Interviewer: The site has a lone tryptophan, in a loop just past a helix rich in hydrophobic residues. It belongs to a STAS domain-containing protein from Actinomadura, and our sequence may be just one domain of it. The binder is a 68-residue miniprotein.

Target: MMGRDRADPTAAVRNGVRTVGRDTRGDSHGSGSMAGLRLEPLSQNTGLAVSGQIDVRSRDLWESALERLADAGPPEIRLELAELETVDAGGAAALVAAADRLDGGGRVVLCDPPRALCRILQVLWPDATGIEVWGQ

Starting binder: SDEEREIFERAKNTDDPEEAADLYIELFRRLFPGYSEEVQRSFLESLADLVNPEKKESILAALRKKIQ

In silico complex, binder last:
Amino acid sequence: MMGRDRADPTAAVRNGVRTVGRDTRGDSHGSGSMAGLRLEPLSQNTGLAVSGQIDVRSRDLWESALERLADAGPPEIRLELAELETVDAGGAAALVAAADRLDGGGRVVLCDPPRALCRILQVLWPDATGIEVWGQ
Amino acid sequence: SDEEREIFERAKNTDDPEEAADLYIELFRRLFPGYSEEVQRSFLESLADLVNPEKKESILAALRKKIQ
Repeated sequence: MMGRDRADPTAAVRNGVRTVGRDTRGDSHGSGSMAGLRLEPLSQNTGLAVSGQIDVRSRDLWESALERLADAGPPEIRLELAELETVDAGGAAALVAAADRLDGGGRVVLCDPPRALCRILQVLWPDATGIEVWGQ
Repeated sequence: SDEEREIFERAKNTDDPEEAADLYIELFRRLFPGYSEEVQRSFLESLADLVNPEKKESILAALRKKIQ
């Protein structure tokens, strides 16, 4: 069980998570504005399909998307991770922060996460609560 | 595993930034066998950011020397 650490809820509070980071026109800008991460809203805005890389270049996109979902206060944030290629400790921290922001009123569900993400969570946040892994 | 968690806890609690950097590099190798140096740098920098803020800059300095 993860201890209760509060997430910082400074993200924009708009209900705009439906298309956050999914803008496919942006991933071929030539200026690298997408940073290799794609986020597509799941149906009914219940979560995100995630592909590419979560690292320092994509950190702001990732954190903002999770913050918007958590701010909505849903009973479940579902993340489809089968196409996620890489994740770093900061990316995992954002998941923990999202679960903390739900504060027991909901859960973050990781569907088909890369093994590295599960190991990061087990090592760095062994007492984390509010995060469930499906499809291992 | 218990070994990775022990490495992390020791790195988090040591007052020696060189020791912390060495332990975080070892932790990375155990978690991500075969990853590139760029992924290593990103992970280690994000990890130092999460650790005790008072030690962050000294640990980052030690990490930069060890991973270029």

How do they meet?

Designer: Every structure and outcome here is computed, and none has been checked by experiment. The binder's F8, L27, F32, F43 and L47 cover a hydrophobic patch formed by the target's A116, I120, V123 and L124, while binder L50 reaches that tryptophan, W125. Binder S42 and S46 hydrogen-bond to the target's D88 and A89, and binder E4 forms a salt bridge with target R119.

Interviewer: In which direction does R29N push predicted binding?

Designer: Upward, so it becomes the working design. The substitution removes a positive charge from the binder's second helix. Neither side chain keeps hold of the target, so the contacts leave the gain unexplained.

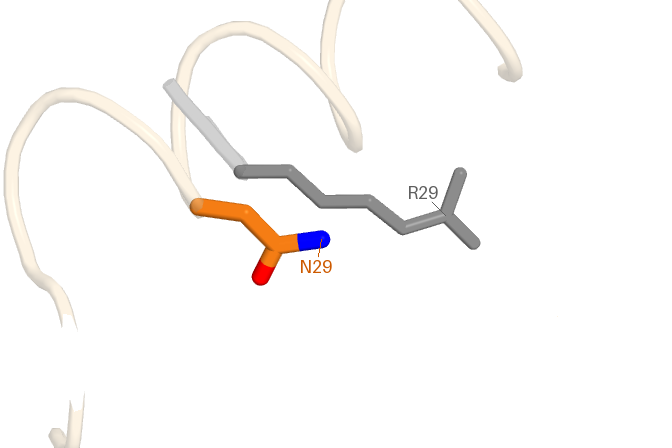
R29N, with no target residue near enough to draw; close-ups show old side chains in gray, new ones in orange and target residues in blue. These views use one predicted model apiece and draw its polar contacts as dashes; some don't hold up in repeat predictions, and the text doesn't count them.

Interviewer: Does L50I+E54K+L63I compromise binding relative to the working design?

Designer: Yes, the model says it does, and we set it aside. In the third helix, L50 rests against the target's A93 and W125, whereas I50 finds no lasting partner. Binder positions 54 and 63 make no regular contact before or after. The lost packing may matter, but the three substitutions cannot be separated.

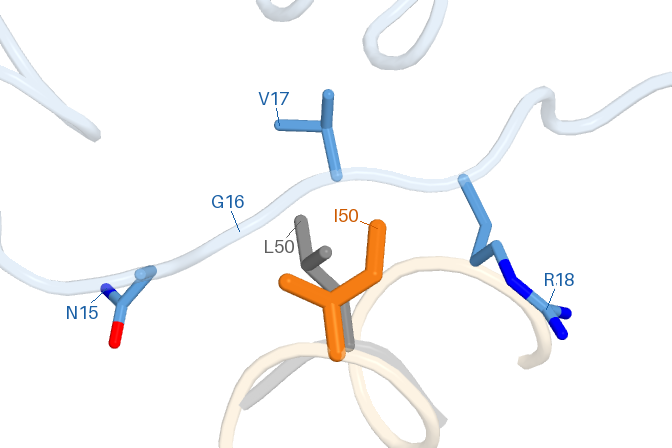
L50I near target N15, G16, V17 and R18, with the old binder laid onto the new pose.

Interviewer: Does F8Y+L50M damage binding?

Designer: It does; predicted binding suffers, and the variant cannot be placed reliably, so it is dropped. Binder F8 lies against target V123 and L124, where tyrosine would add a polar hydroxyl. Methionine puts a more flexible chain beside target W125. Either could be responsible.

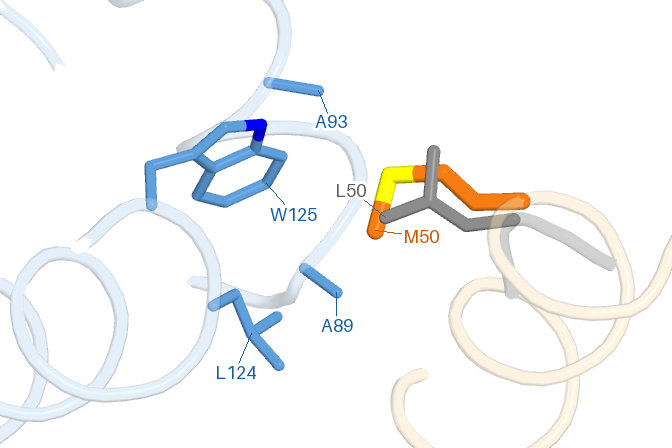
L50M with target A89, A93, L124 and W125.

Interviewer: How would you characterise E4V+L31D+L47V?

Designer: Severely impaired binding in the prediction, with no trustworthy docking, so we keep none of it. In the working design, E4 touches target V123, L31 meets R119, and L47 meets A89 and L124. Aspartate might seem a match for that arginine, but it gives up leucine's hydrophobic surface, and valine shortens the reach at 47. The blame could be shared.

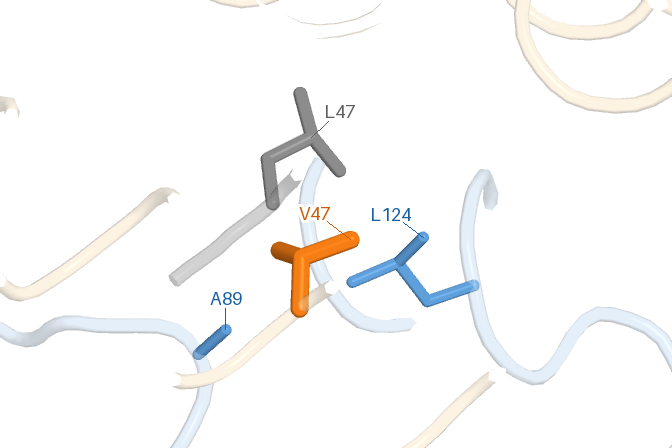
L47V with target A89 and L124.

Interviewer: Is F32Q+L50I a favourable change?

Designer: Yes, the prediction is favourable, and we carry both forward. In the binder's loop, F32 lies against target A116 and I120; Q32 keeps A116 and hydrogen-bonds to the backbone of target V87. I50 trades the target's A93 and W125 for A89. Binder S42 and S46 also gain bonds to the backbone of target V56 and G90, respectively. The added hydrogen bonds may explain the gain. L50I also appears in an earlier losing variant, so neither result judges it alone.

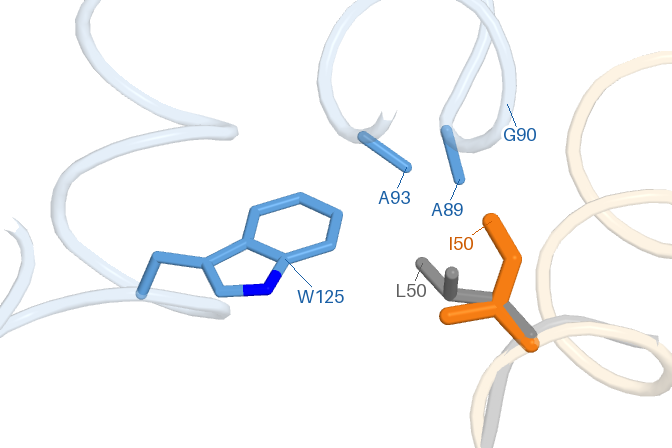
L50I with target A89, G90, A93 and W125, the old binder laid onto the new pose.

Interviewer: Is E4D+Y35P harmful or helpful?

Designer: Helpful, according to the model, and both stay. The shorter D4 still touches target V123 but loses the salt bridge to R119, and P35 gives up the tyrosine's contact with target T86. Hydrogen bonds from binder R30 to target R119 and from Q32 to target V87 disappear too. Proline might stiffen the loop, but the contacts alone don't account for an improvement.

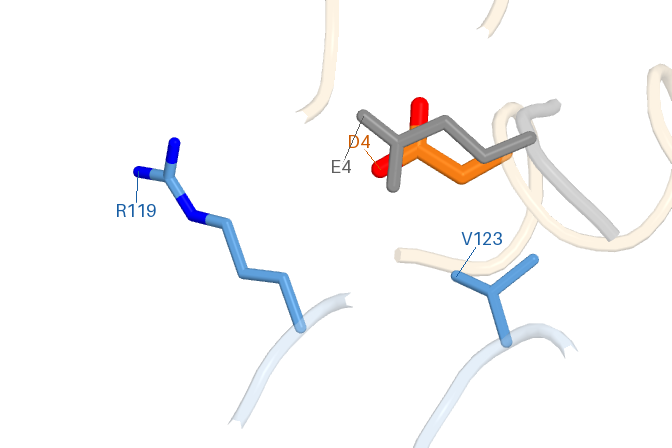
E4D with target R119 and V123.

Interviewer: Which way does I50R move predicted binding?

Designer: Sharply downward, with no dependable pose, so isoleucine stays. I50 sits against target A89, near A93 and W125. A long, charged side chain probably fits poorly in that nonpolar corner, and here the substitution is tested alone.

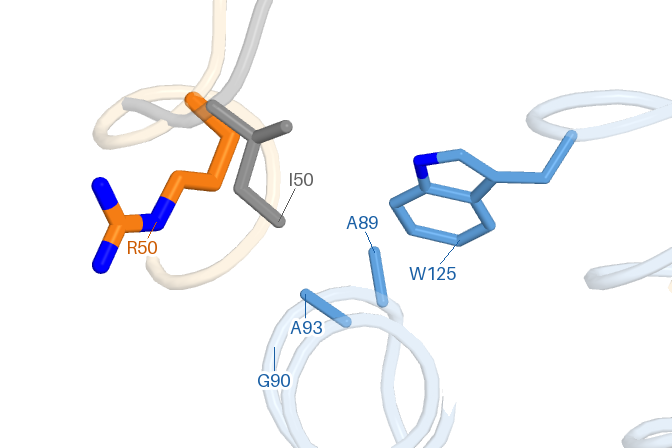
I50R with target A89, G90, A93 and W125, the variant laid onto the earlier pose.

Interviewer: Does Q32L compromise binding?

Designer: Yes, it is predicted to, and we keep glutamine. Q32 only grazes target A116, while leucine settles against it, but the binder's pose shifts. Better hydrophobic contact at one spot apparently need not improve the whole fit.

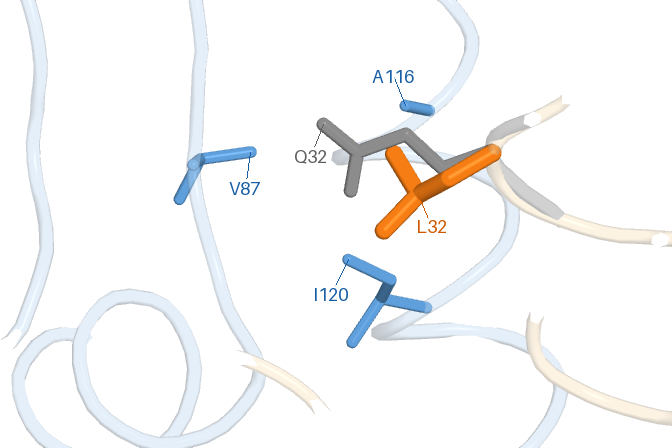
Q32L with target V87, A116 and I120, the old binder laid onto the new pose.

Interviewer: Does A48V do any damage?

Designer: It doesn't; computed binding improves, and V48 joins the working design. Neither residue at this third-helix position engages the target, and binder D4 loses its packing against target V123. Any benefit is presumably indirect.

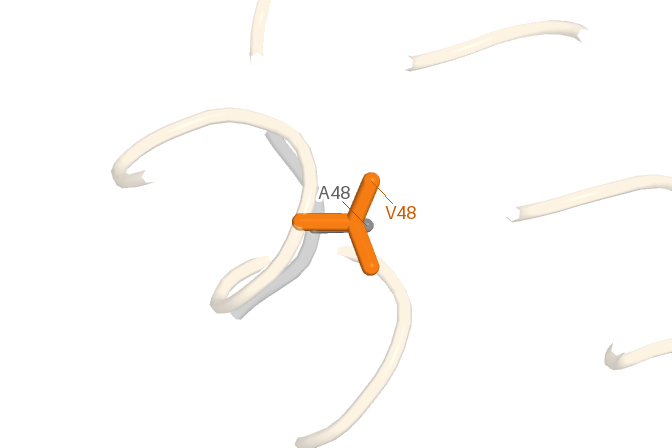
A48V, with no target residue close enough to draw.

Interviewer: What is the outcome of D22S?

Designer: Greatly impaired binding in the model, so D22 stays. This second-helix position is out of contact either way. Elsewhere, Q32 regains its bond to target V87 and its packing against A116, but L31 loses target I120 and S46 no longer nestles against target A89. Those losses may reflect a subtle change in how the binder sits.

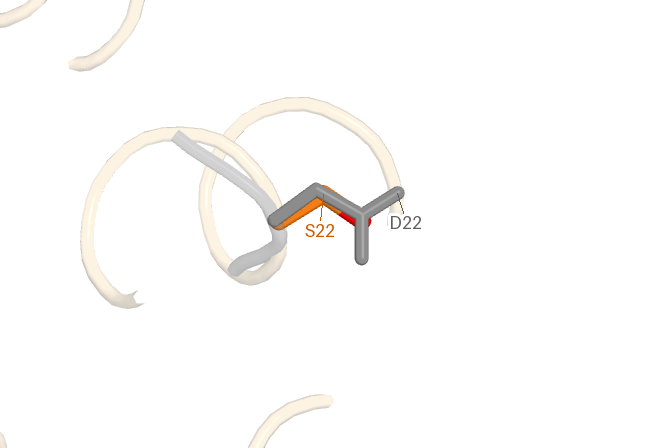
D22S, with no target residue in drawing range.

Interviewer: Would you call K65E favourable?

Designer: No, it is predicted to be unfavourable and is left out. It reverses a charge in the fourth helix, where neither residue holds on to the target. The contacts offer no reason for the decline.

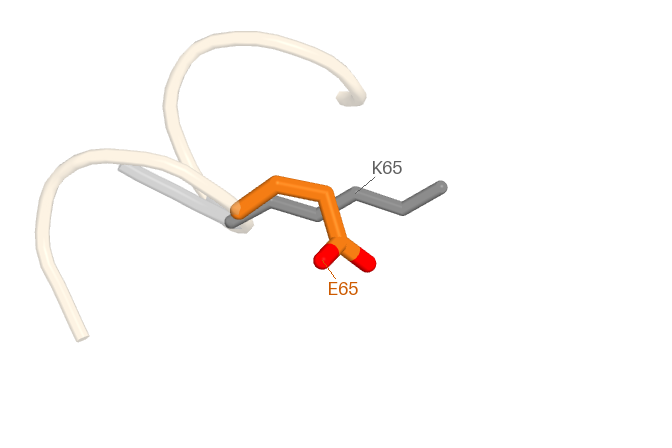
K65E, the old binder laid onto the new pose, with no target residue nearby.

Interviewer: Does A11G+E18K+V39A hurt or help?

Designer: It helps, by the prediction, and all three are adopted. Positions 11 and 18, in the first and second helices, have no regular target partners. Shrinking V39 removes its contact with target T86, while binder P33 gains a backbone-to-backbone hydrogen bond with target V87 and I50 reaches target W125. The smaller residue may let the loop approach, though no variant isolates it.

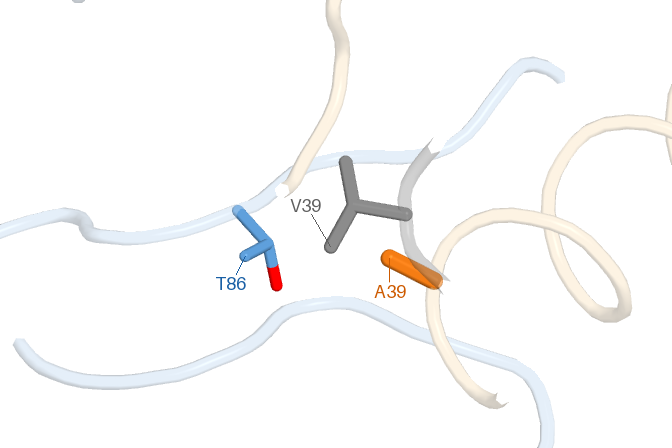
V39A with target T86.

Interviewer: Where does L60I push binding?

Designer: Nowhere much; the prediction stays put, and we retain leucine. This is a conservative swap in the fourth helix, with no persistent target contact on either side of it.

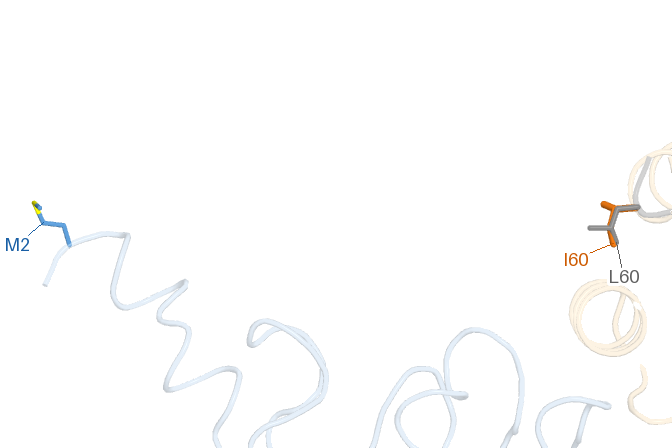
L60I with target M2.

Interviewer: Does R5L+S46P compromise the working design?

Designer: Yes, heavily in the prediction, and without a credible pose it is discarded. Binder R5 hydrogen-bonds to the backbone of target V123 and lies against V123 and P126. S46 bonds to the backbone of target A89 and G90. Leucine and proline side chains cannot make those bonds, and proline may also distort the third helix.

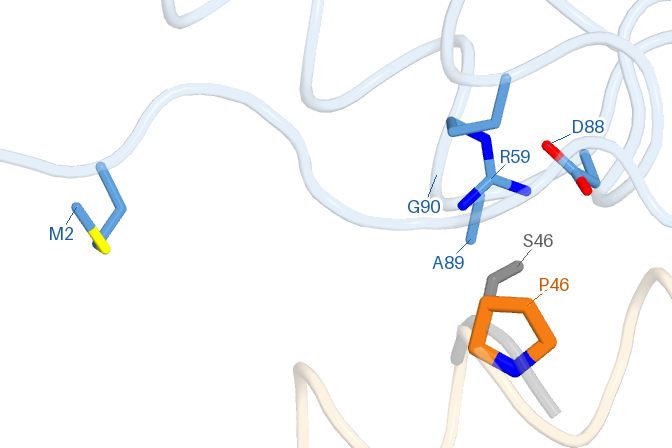
S46P with target M2, R59, D88, A89 and G90.

Interviewer: Is D4E+I50F damaging?

Designer: It is; modelled binding suffers badly, so both are rejected. D4 only brushes target V123, and E4 restores the salt bridge to target R119. F50, however, touches target A93 in place of A89 and W125. The ring may be too bulky there; in any case, the salt bridge does not rescue the pair.

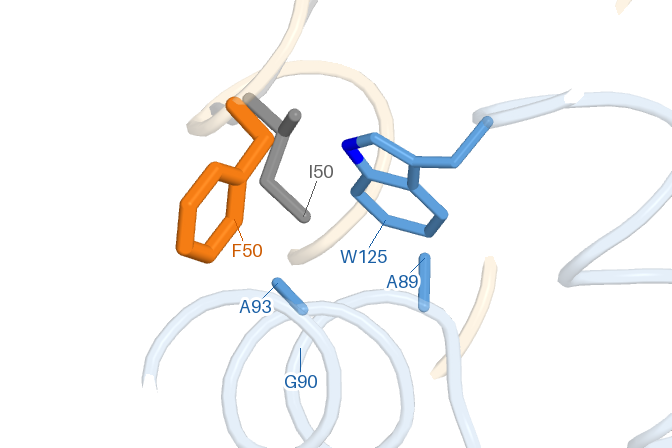
I50F with target A89, G90, A93 and W125.

Interviewer: How do you describe the effect of L31P?

Designer: Strongly impaired binding is predicted, with no settled placement, and leucine remains. L31 ends the second helix against target R119 and I120. Proline has less reach and lacks the backbone hydrogen a helix uses, so it could spoil both packing and local shape.

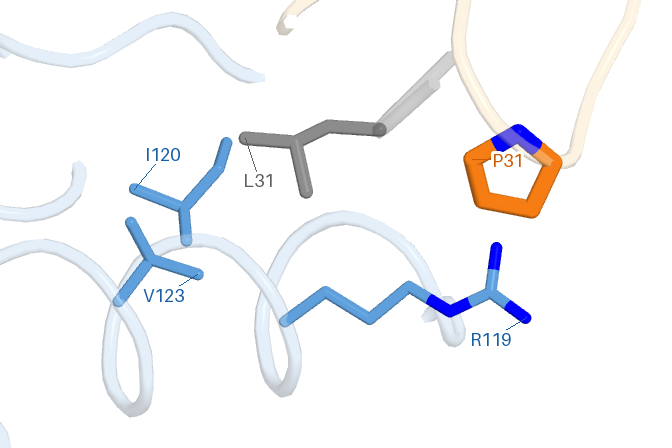
L31P with target R119, I120 and V123, the variant laid onto the earlier pose.

Interviewer: Is P33R a change for the better?

Designer: No, the model finds it unfavourable, so we keep proline. P33 touches target I120 and bonds backbone to backbone with V87; arginine does neither. Q32 picks up a bond to target V87 and I50 meets target A93, evidently without compensating. Proline's rigidity may hold the loop in a useful shape.

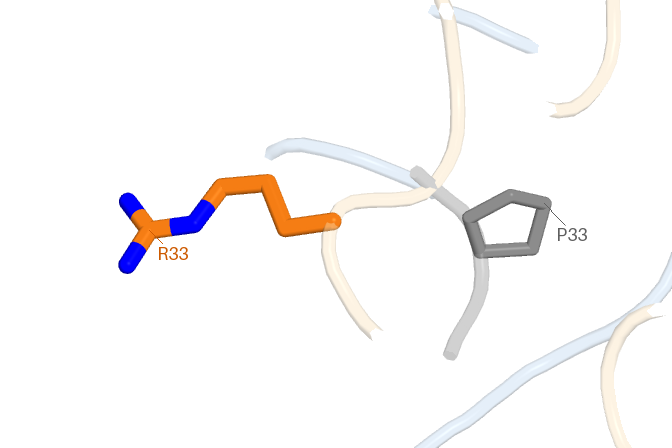
P33R, the old binder laid onto the new pose, with no target residue close enough to show.

Interviewer: Is E45F harmful or helpful?

Designer: Neither, apparently, as predicted binding is about level, and E45 stays. Neither side chain at this third-helix position finds a stable target partner. I50 gains target A93 while P33 loses its bond to target V87, so that bond does not seem indispensable.

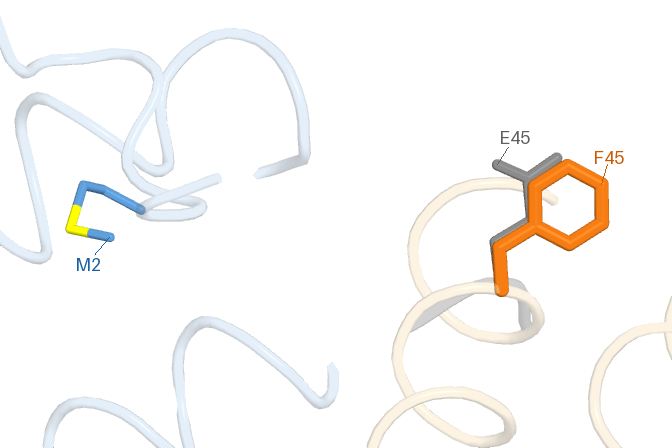
E45F with target M2.

Interviewer: In which direction does R5M+L31E+E45V take binding?

Designer: Far downward in the prediction, with no convincing complex, so it is not kept. Methionine cannot supply R5's hydrogen bond to target V123, and glutamate puts a charge where L31 meets target R119 and I120. E45 has no contact to lose, which makes the other two the likelier causes.

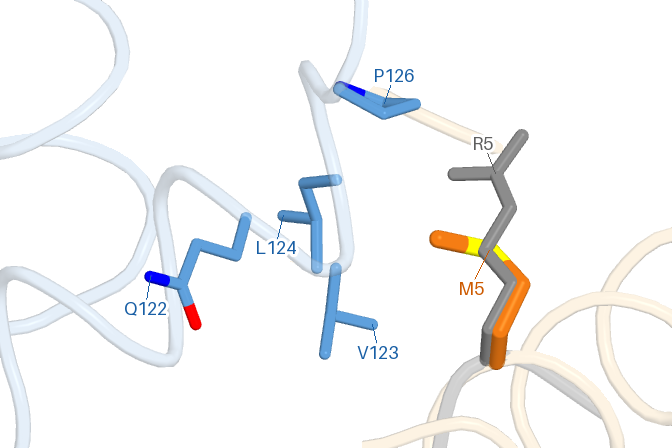
R5M with target Q122, V123, L124 and P126, the variant laid onto the earlier pose.

Interviewer: Which design comes out best overall?

Designer: The one carrying E4D+A11G+E18K+R29N+F32Q+Y35P+V39A+A48V+L50I. Its predicted binding is far better than the start's, and its interface is modelled with confidence.

Final binder: SDEDREIFERGKNTDDPKEAADLYIELFNRLQPGPSEEAQRSFLESLVDIVNPEKKESILAALRKKIQ

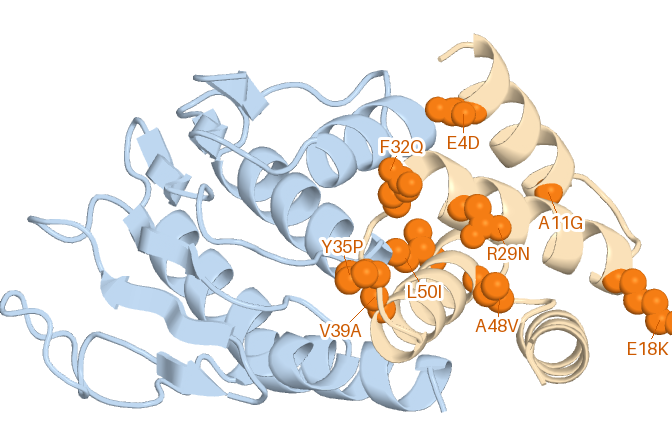
The final complex, with the target pale blue, the binder pale orange and side chains that differ from the start as orange spheres.

Interviewer: What does this target want from a binder?

Designer: The predictions favour hydrophobic cover for the target's I120, V123 and L124, supplied by binder F8, L31, P33, F43 and L47, and a medium-sized aliphatic residue such as I50 against target A89 and W125. They also favour hydrogen bonds to the target's backbone: R5 to V123, P33 to V87, S46 to A89 and G90, and S42 to V56, with S42 bonding to target D88 as well. A salt bridge from position 4 to target R119 appears dispensable.

On the binder, they argue against arginine at 50 or 33, proline at 31, leucine at 32, serine at 22 and glutamate at 65, each tested alone. Acidic residues at 31, phenylalanine at 50, proline at 46 and replacements for R5 also look risky, though they fare poorly only alongside other substitutions.